Student: A tryptophan lies in a strand of our target, an SH3 domain-containing protein, right against the nanobody's CDR3 loop.

The target is: MDVVVIEQHTSEYPNPIVLNQGDRVALGEMDDEFPNWIFVTTEAGVKGWAPIQYIDKSGCGSEGTLLHDYDAWELNTVVGEKLTVLFELNAWYRASRTNGETGWVPVRSVQPA

The starting binder is: EVQLLESGGGEVQPGGSLRLSCAASGFTLSKRAMSWYRQAPGKQREWVSEIDKLGDTTYAESVKGRFTISRDNAKNTLYLQMSSLRAEDTAVYYCAKLRIQLGGFVPDHWGQGTLVTVKP

Predicted structure:
Amino acid sequence: MDVVVIEQHTSEYPNPIVLNQGDRVALGEMDDEFPNWIFVTTEAGVKGWAPIQYIDKSGCGSEGTLLHDYDAWELNTVVGEKLTVLFELNAWYRASRTNGETGWVPVRSVQPA
Amino acid sequence: EVQLLESGGGEVQPGGSLRLSCAASGFTLSKRAMSWYRQAPGKQREWVSEIDKLGDTTYAESVKGRFTISRDNAKNTLYLQMSSLRAEDTAVYYCAKLRIQLGGFVPDHWGQGTLVTVKP
């Protein structure tokens, strides 16, 4: 699906969390505005938000293990830019720019082309 | 419509105290991360303090031990208690509602600000 950017998205976080399948993380709060994003902290202290669907929670619920590779890379966009949607998760798209760069954008920042 | 209205600013002597308020409408304040920012004349707006929905608080190093962020969920109001005020605390103070980016919190709504002046 092709979409066009209707609201500029600019990430304030240029060094996003990157996780590999099997990584352990400490679990924090869930977001209320975007569904099913959970705050995570690595053993090295790197922090960010990850989809709860990618996490296998421990029995106590305070820790989890990554089920999939994941990165929190966001695309910095301009209004009128065309993107190709790869998939939608939790009110965000993973999208591809025409030059092949991939990353996350909020669903609300785009509309179908 | 989300609205944030700051109040409680004014003039104060060095070493004095003020309590700023931010009345929120259009959302439930206790379900959001909230922050205070300030902007001194001729400077960029800078982060001061943040409270997440769990009530955990963080502070800029320049205000740690002097400022306390808190909230009253029944009144849907955010507070900044400022003490031991210094001339460098002079600024317009802004309340901000936060949302996530995948790397952390960002402001998505601002109040109009309230001026705090610490006299020399």

Numbering runs sequentially along each chain, without an antibody scheme, making that tryptophan Trp49. How are edits judged?

Tutor: Each step is compared with the baseline, the best design so far. Structures and outcomes alike come from computed models of the interface, not from measurements.

Student: The binder's Lys53, in CDR2, lies against target Glu29, forms a salt bridge with Asp32 and hydrogen-bonds to Met30's backbone. What happens to predicted binding with Lys53→Phe?

Tutor: It drops steeply, with no reliable placement on the target. A phenyl ring offers this acidic patch neither charge nor a hydrogen-bond donor, which probably explains the loss.

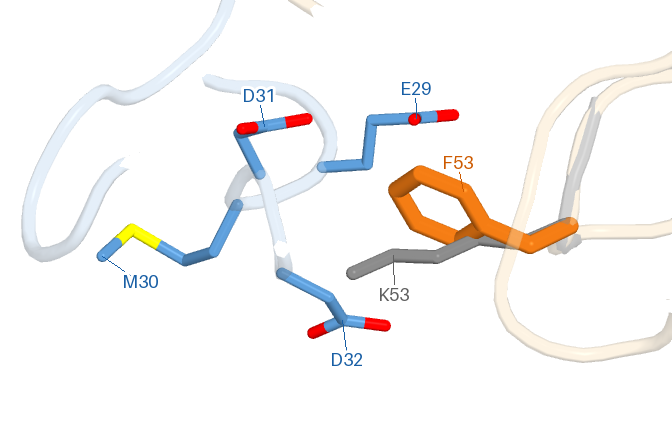
Lys53→Phe is overlaid on the earlier pose, old side chain gray and new orange, with target Glu29, Met30 and Asp32 in blue. Each close-up shows one of several predicted models, with close polar atoms joined by dashes; the discussion ignores those that don't recur across predictions.

Student: In CDR3, Gln101 touches target Ser11 and hydrogen-bonds to the backbone of Thr10 and Glu12. Does Gln101→His make a better binder?

Tutor: No, a far worse one in the prediction, and its position is uncertain. Histidine is polar too, but its ring may not reach the same backbone partners.

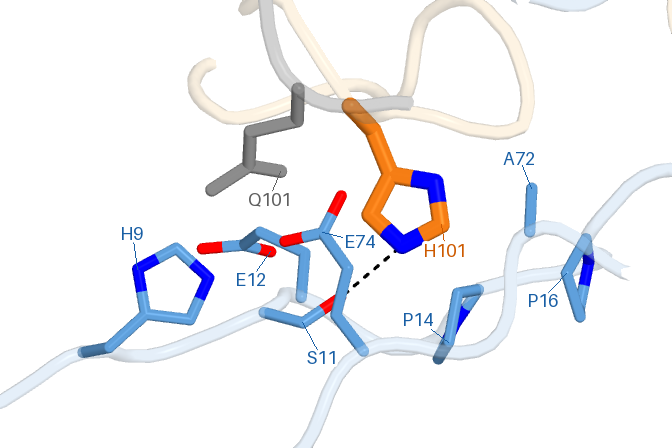
Gln101→His is shown with target His9, Ser11 and Glu12.

Student: Binder Gly103 only grazes target Tyr13, Lys47 and Glu74. With Gly103→Asp, would the modelled hold be firmer?

Tutor: No, much less firm, and no dependable complex emerges. A side chain may crowd this spot, and Glu74 could repel an acid.

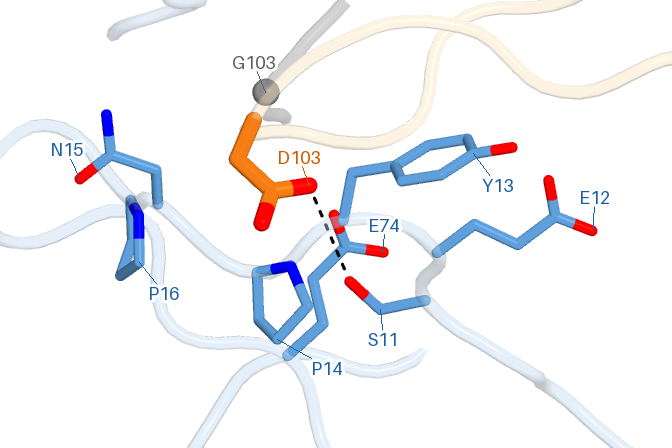
Gly103→Asp appears near target Tyr13, Pro16 and Glu74.

Student: Binder Ile100 rests against target Asp31, Phe34 and Trp49. What does Ile100→Met do to binding?

Tutor: It is predicted to rise, so this becomes the baseline. Methionine keeps those neighbours and reaches target Trp37 and Trp92, probably because its longer, flexible chain fits among the rings. Elsewhere, the backbones of binder Lys53 and Gln101 gain hydrogen bonds to target Glu29 and Trp49 respectively, and binder Leu54 meets target Gly28.

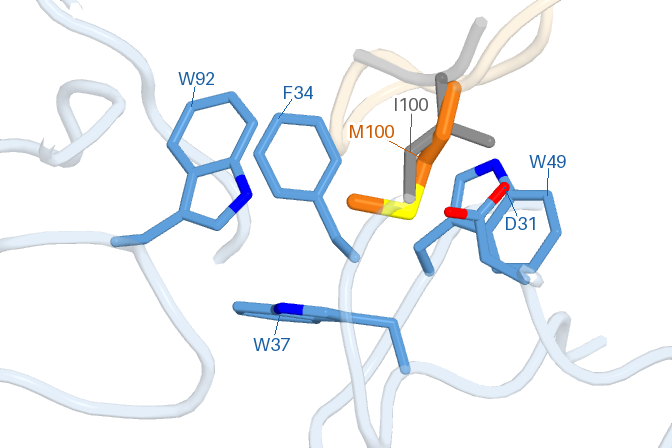
Ile100→Met sits among target Asp31, Phe34, Trp37, Trp49 and Trp92.

Student: Binder Val106 leans on target Glu12 and Tyr13. Is Val106→Ala an improvement?

Tutor: No, it is predicted to be worse. Alanine keeps Glu12 but loses Tyr13, likely being too short. Binder Gln101 picks up that tyrosine and binder Asp52 escapes the like charge of target Glu29, but the recent Lys53 and Leu54 gains disappear.

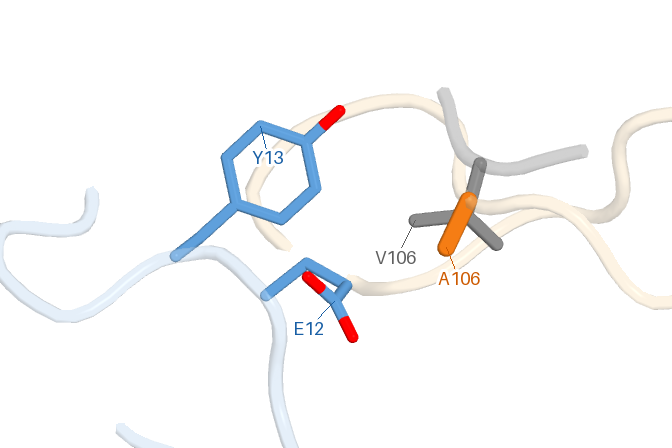
Val106→Ala is drawn beside target Glu12 and Tyr13.

Student: Binder Leu102 nestles among target Trp37, Ala72, Glu74, Trp92 and Trp104, its backbone hydrogen-bonded to Trp49 and Glu74. Would Leu102→Glu hold on more firmly?

Tutor: No, far less firmly, the models suggest, with no convincing fit. It presumably buries a charge in an aromatic pocket, beside another acid.

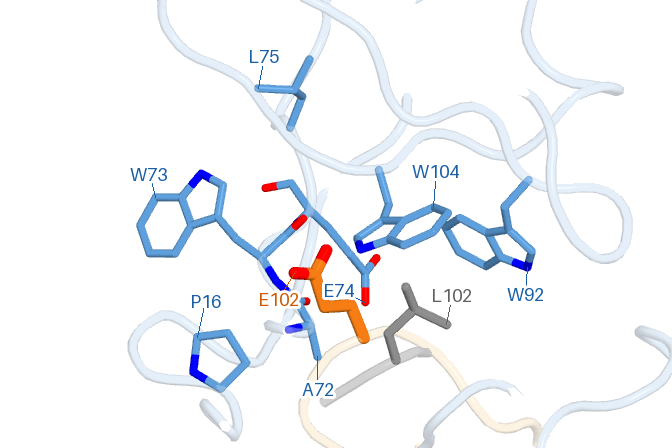
Leu102→Glu is overlaid on the earlier pose near target Glu74, Trp92 and Trp104.

Student: The backbone of binder Gly104 hydrogen-bonds to target Trp49. How does binding respond to Gly104→Val?

Tutor: It is expected to fall sharply, and the binder's placement becomes doubtful. Branched valine may lack room, or resist a backbone shape that glycine adopts easily.

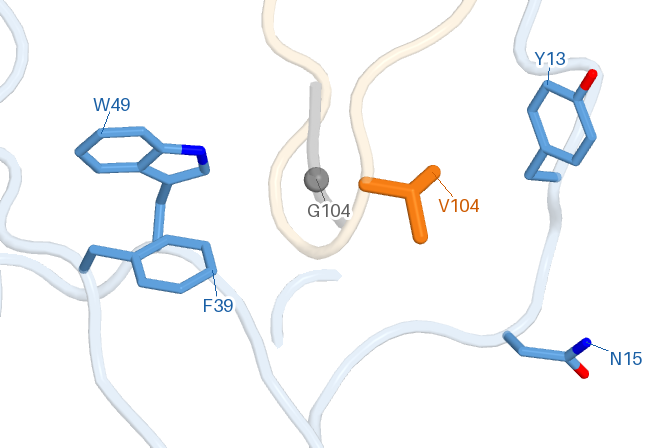
Gly104→Val is shown with target Tyr13, Phe39 and Trp49.

Student: Does Gly104→Glu, at that same contact with Trp49, give a better binder?

Tutor: No, a much poorer one by prediction, with no trustworthy contacts to read. Glutamate doesn't branch near the backbone, so valine's branching is unlikely to be the whole problem.

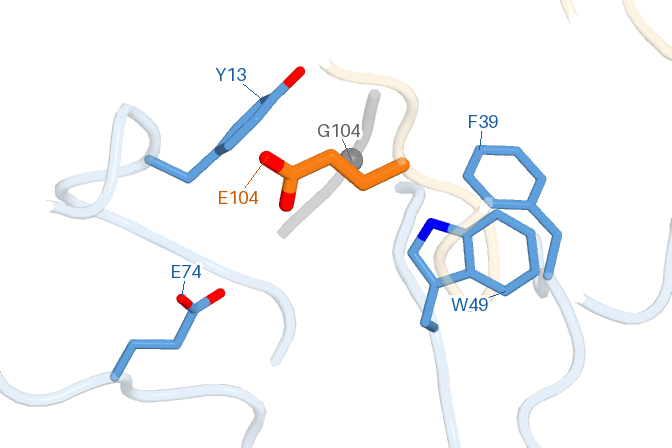
Gly104→Glu is overlaid on the earlier pose beside target Tyr13, Phe39, Trp49 and Glu74.

Student: Back in CDR2, Thr58 just brushes target Lys47. Would Thr58→Asp tighten the grip?

Tutor: Yes, the computed grip is firmer, and Asp58 joins Met100 in the baseline. It forms a salt bridge with Lys47, so pairing opposite charges likely turns a marginal contact into a useful one.

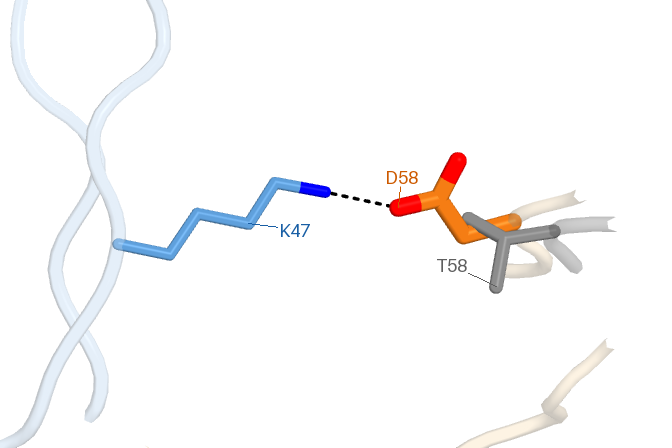
Thr58→Asp appears beside target Lys47.

Student: Binder Met100 touches target Asp31, Phe34, Trp37, Trp49 and Trp92. What happens to binding with Met100→Asp?

Tutor: Predicted binding plunges, leaving no settled arrangement. A short acid probably gives up the aromatic packing while facing Asp31's negative charge.

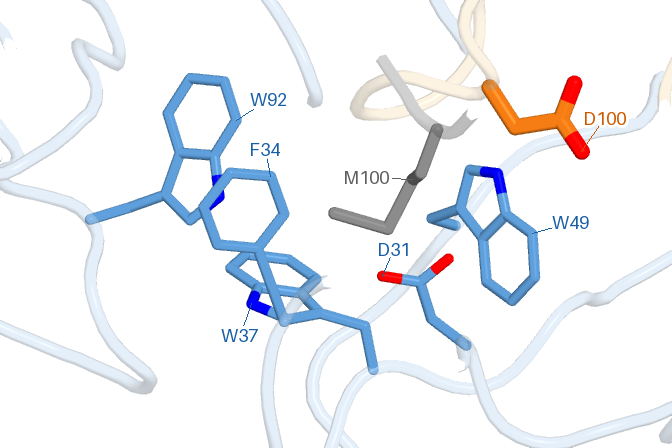
Met100→Asp is drawn among target Asp31, Phe34, Trp37, Trp49 and Trp92.

Student: Binder Gly103 now skims target Pro16, Gly48 and Ala72 besides its earlier neighbours. Does Gly103→Pro improve the design?

Tutor: No, it is modelled as far worse, without a credible docking position. Proline restricts the backbone and removes its amide hydrogen, either of which could distort the loop.

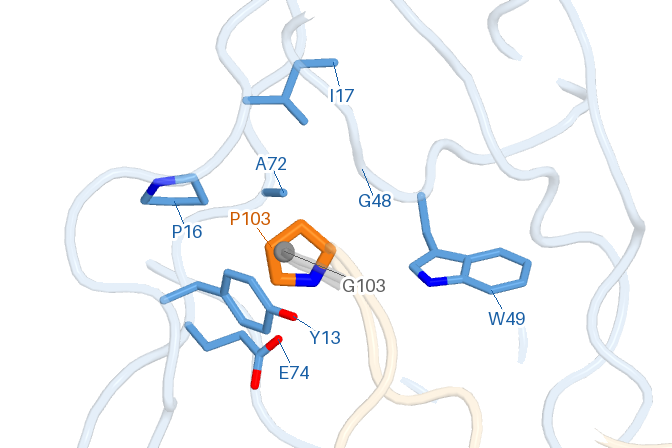
Gly103→Pro is overlaid on the earlier pose near target Tyr13, Pro16, Gly48 and Trp49.

Student: Would Gly103→Ile, amid those same light contacts, hold the target more firmly?

Tutor: No, the expected hold is much weaker and the geometry unreliable. Light contacts need not mean spare room, and isoleucine may simply be too bulky.

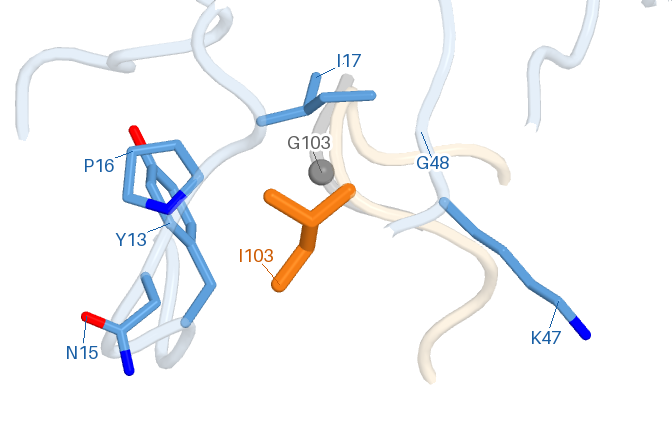
Gly103→Ile is shown with target Tyr13, Pro16, Lys47 and Gly48.

Student: Binder Gln101 still engages target Thr10, Ser11 and Glu12, plus Trp49 through its backbone. Where does Gln101→Gly take binding?

Tutor: Far down, by prediction, with no clear bound arrangement. Together with the histidine result, this suggests that glutamine's reach and amide group matter.

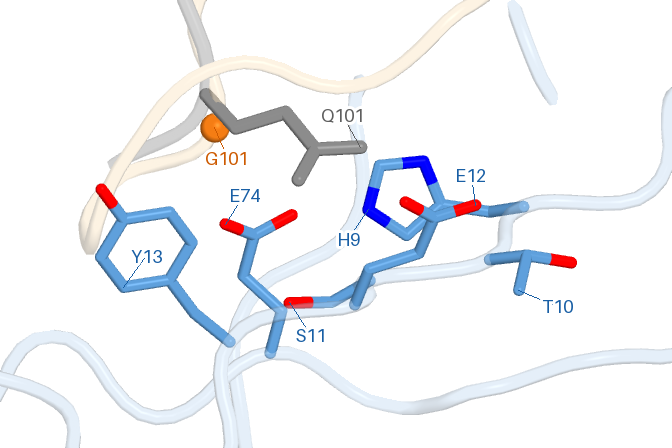
Gln101→Gly appears with target Thr10, Ser11 and Glu12.

Student: Returning to binder Met100, between target Asp31 and the aromatic cluster, is Met100→Ser better?

Tutor: No, it is computed to be worse. Serine hydrogen-bonds to target Asp31 and Glu33 and still touches Trp49, but loses Phe34, Trp37 and Trp92. The new bonds apparently cannot repay the lost packing.

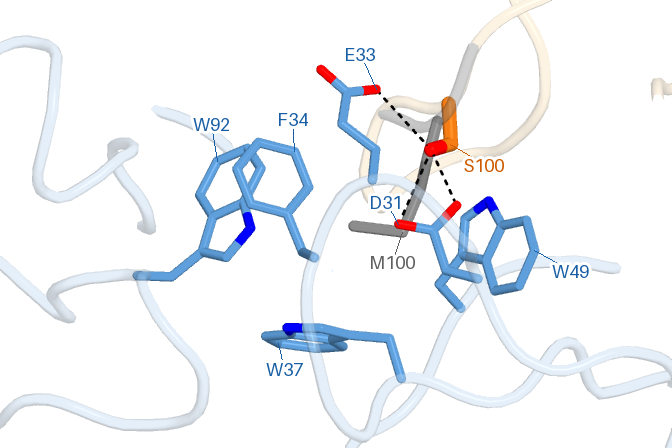
Met100→Ser is drawn with target Asp31, Glu33, Phe34 and Trp49.

Student: Leu29, in the binder's CDR1, has no lasting contact with the target. Would Leu29→Phe give a firmer hold?

Tutor: Yes, a firmer one is predicted, and Phe29 enters the baseline. It makes no consistent contact either, though binder Lys31 now rests against target Asp32. The ring might reposition CDR1, but the contacts don't establish the cause.

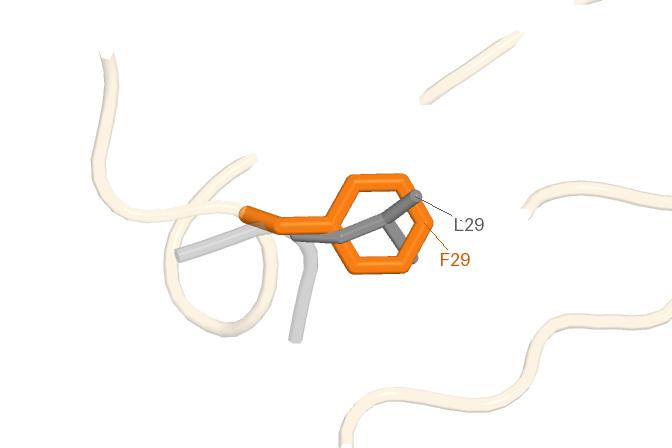
Leu29→Phe is shown with no target residue close enough to draw.

Student: In this baseline, Gly104 lightly touches target Tyr13, Phe39, Gly48 and Trp49. What becomes of binding with Gly104→Asp?

Tutor: It falls heavily in the models, which cannot place the binder securely. Valine, glutamate and aspartate all fare badly, suggesting a need for glycine's smallness or flexibility.

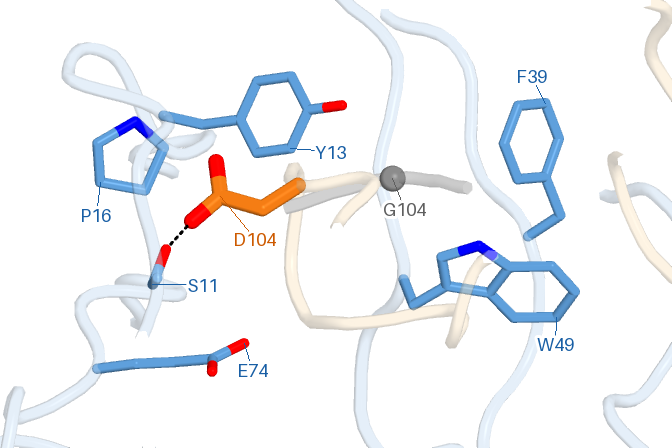
Gly104→Asp sits near target Tyr13, Phe39, Trp49 and Glu74.

Student: Binder Gly103 keeps its faint contacts, including target Tyr13, Pro16 and Glu74. Does Gly103→Trp make a better binder?

Tutor: No, a far worse one is predicted, with its orientation unresolved. As with aspartate, proline and isoleucine, crowding or a disturbed loop shape seems likely.

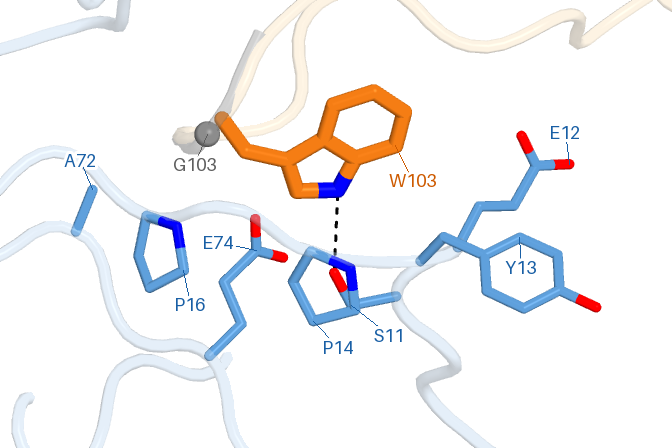
Gly103→Trp appears among target Tyr13, Pro16, Ala72 and Glu74.

Student: Which design comes out best overall?

Tutor: The one carrying Leu29→Phe + Thr58→Asp + Ile100→Met. It is predicted to bind far better than the start, with a confidently modelled interface.

Its sequence is: EVQLLESGGGEVQPGGSLRLSCAASGFTFSKRAMSWYRQAPGKQREWVSEIDKLGDTDYAESVKGRFTISRDNAKNTLYLQMSSLRAEDTAVYYCAKLRMQLGGFVPDHWGQGTLVTVKP

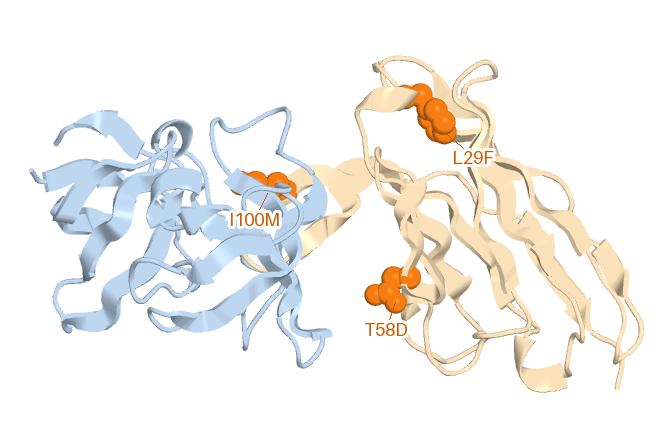
The whole final complex shows the target in pale blue and the binder in pale orange, with side chains changed from the start as orange spheres.

Student: So what does this target want from a binder?

Tutor: The predictions favor a CDR3 that fills the target's tryptophan-rich surface with nonpolar side chains: a long, flexible Met100 and a pocket-filling Leu102. Phe105, never varied here, also lies against target Trp49. Gln101 supplies an amide for the target's backbone, and Val106 enough bulk to reach target Tyr13.

Around that core they favor complementary charges, with binder Lys53 facing target Glu29 and Asp32, and binder Asp58 facing target Lys47. Phe29 in CDR1 seems to help indirectly.

They argue against acids at binder positions 100 and 102, shortening 100 or 106, giving up Lys53 or Gln101, and replacing Gly103 or Gly104, however little those glycines appear to touch.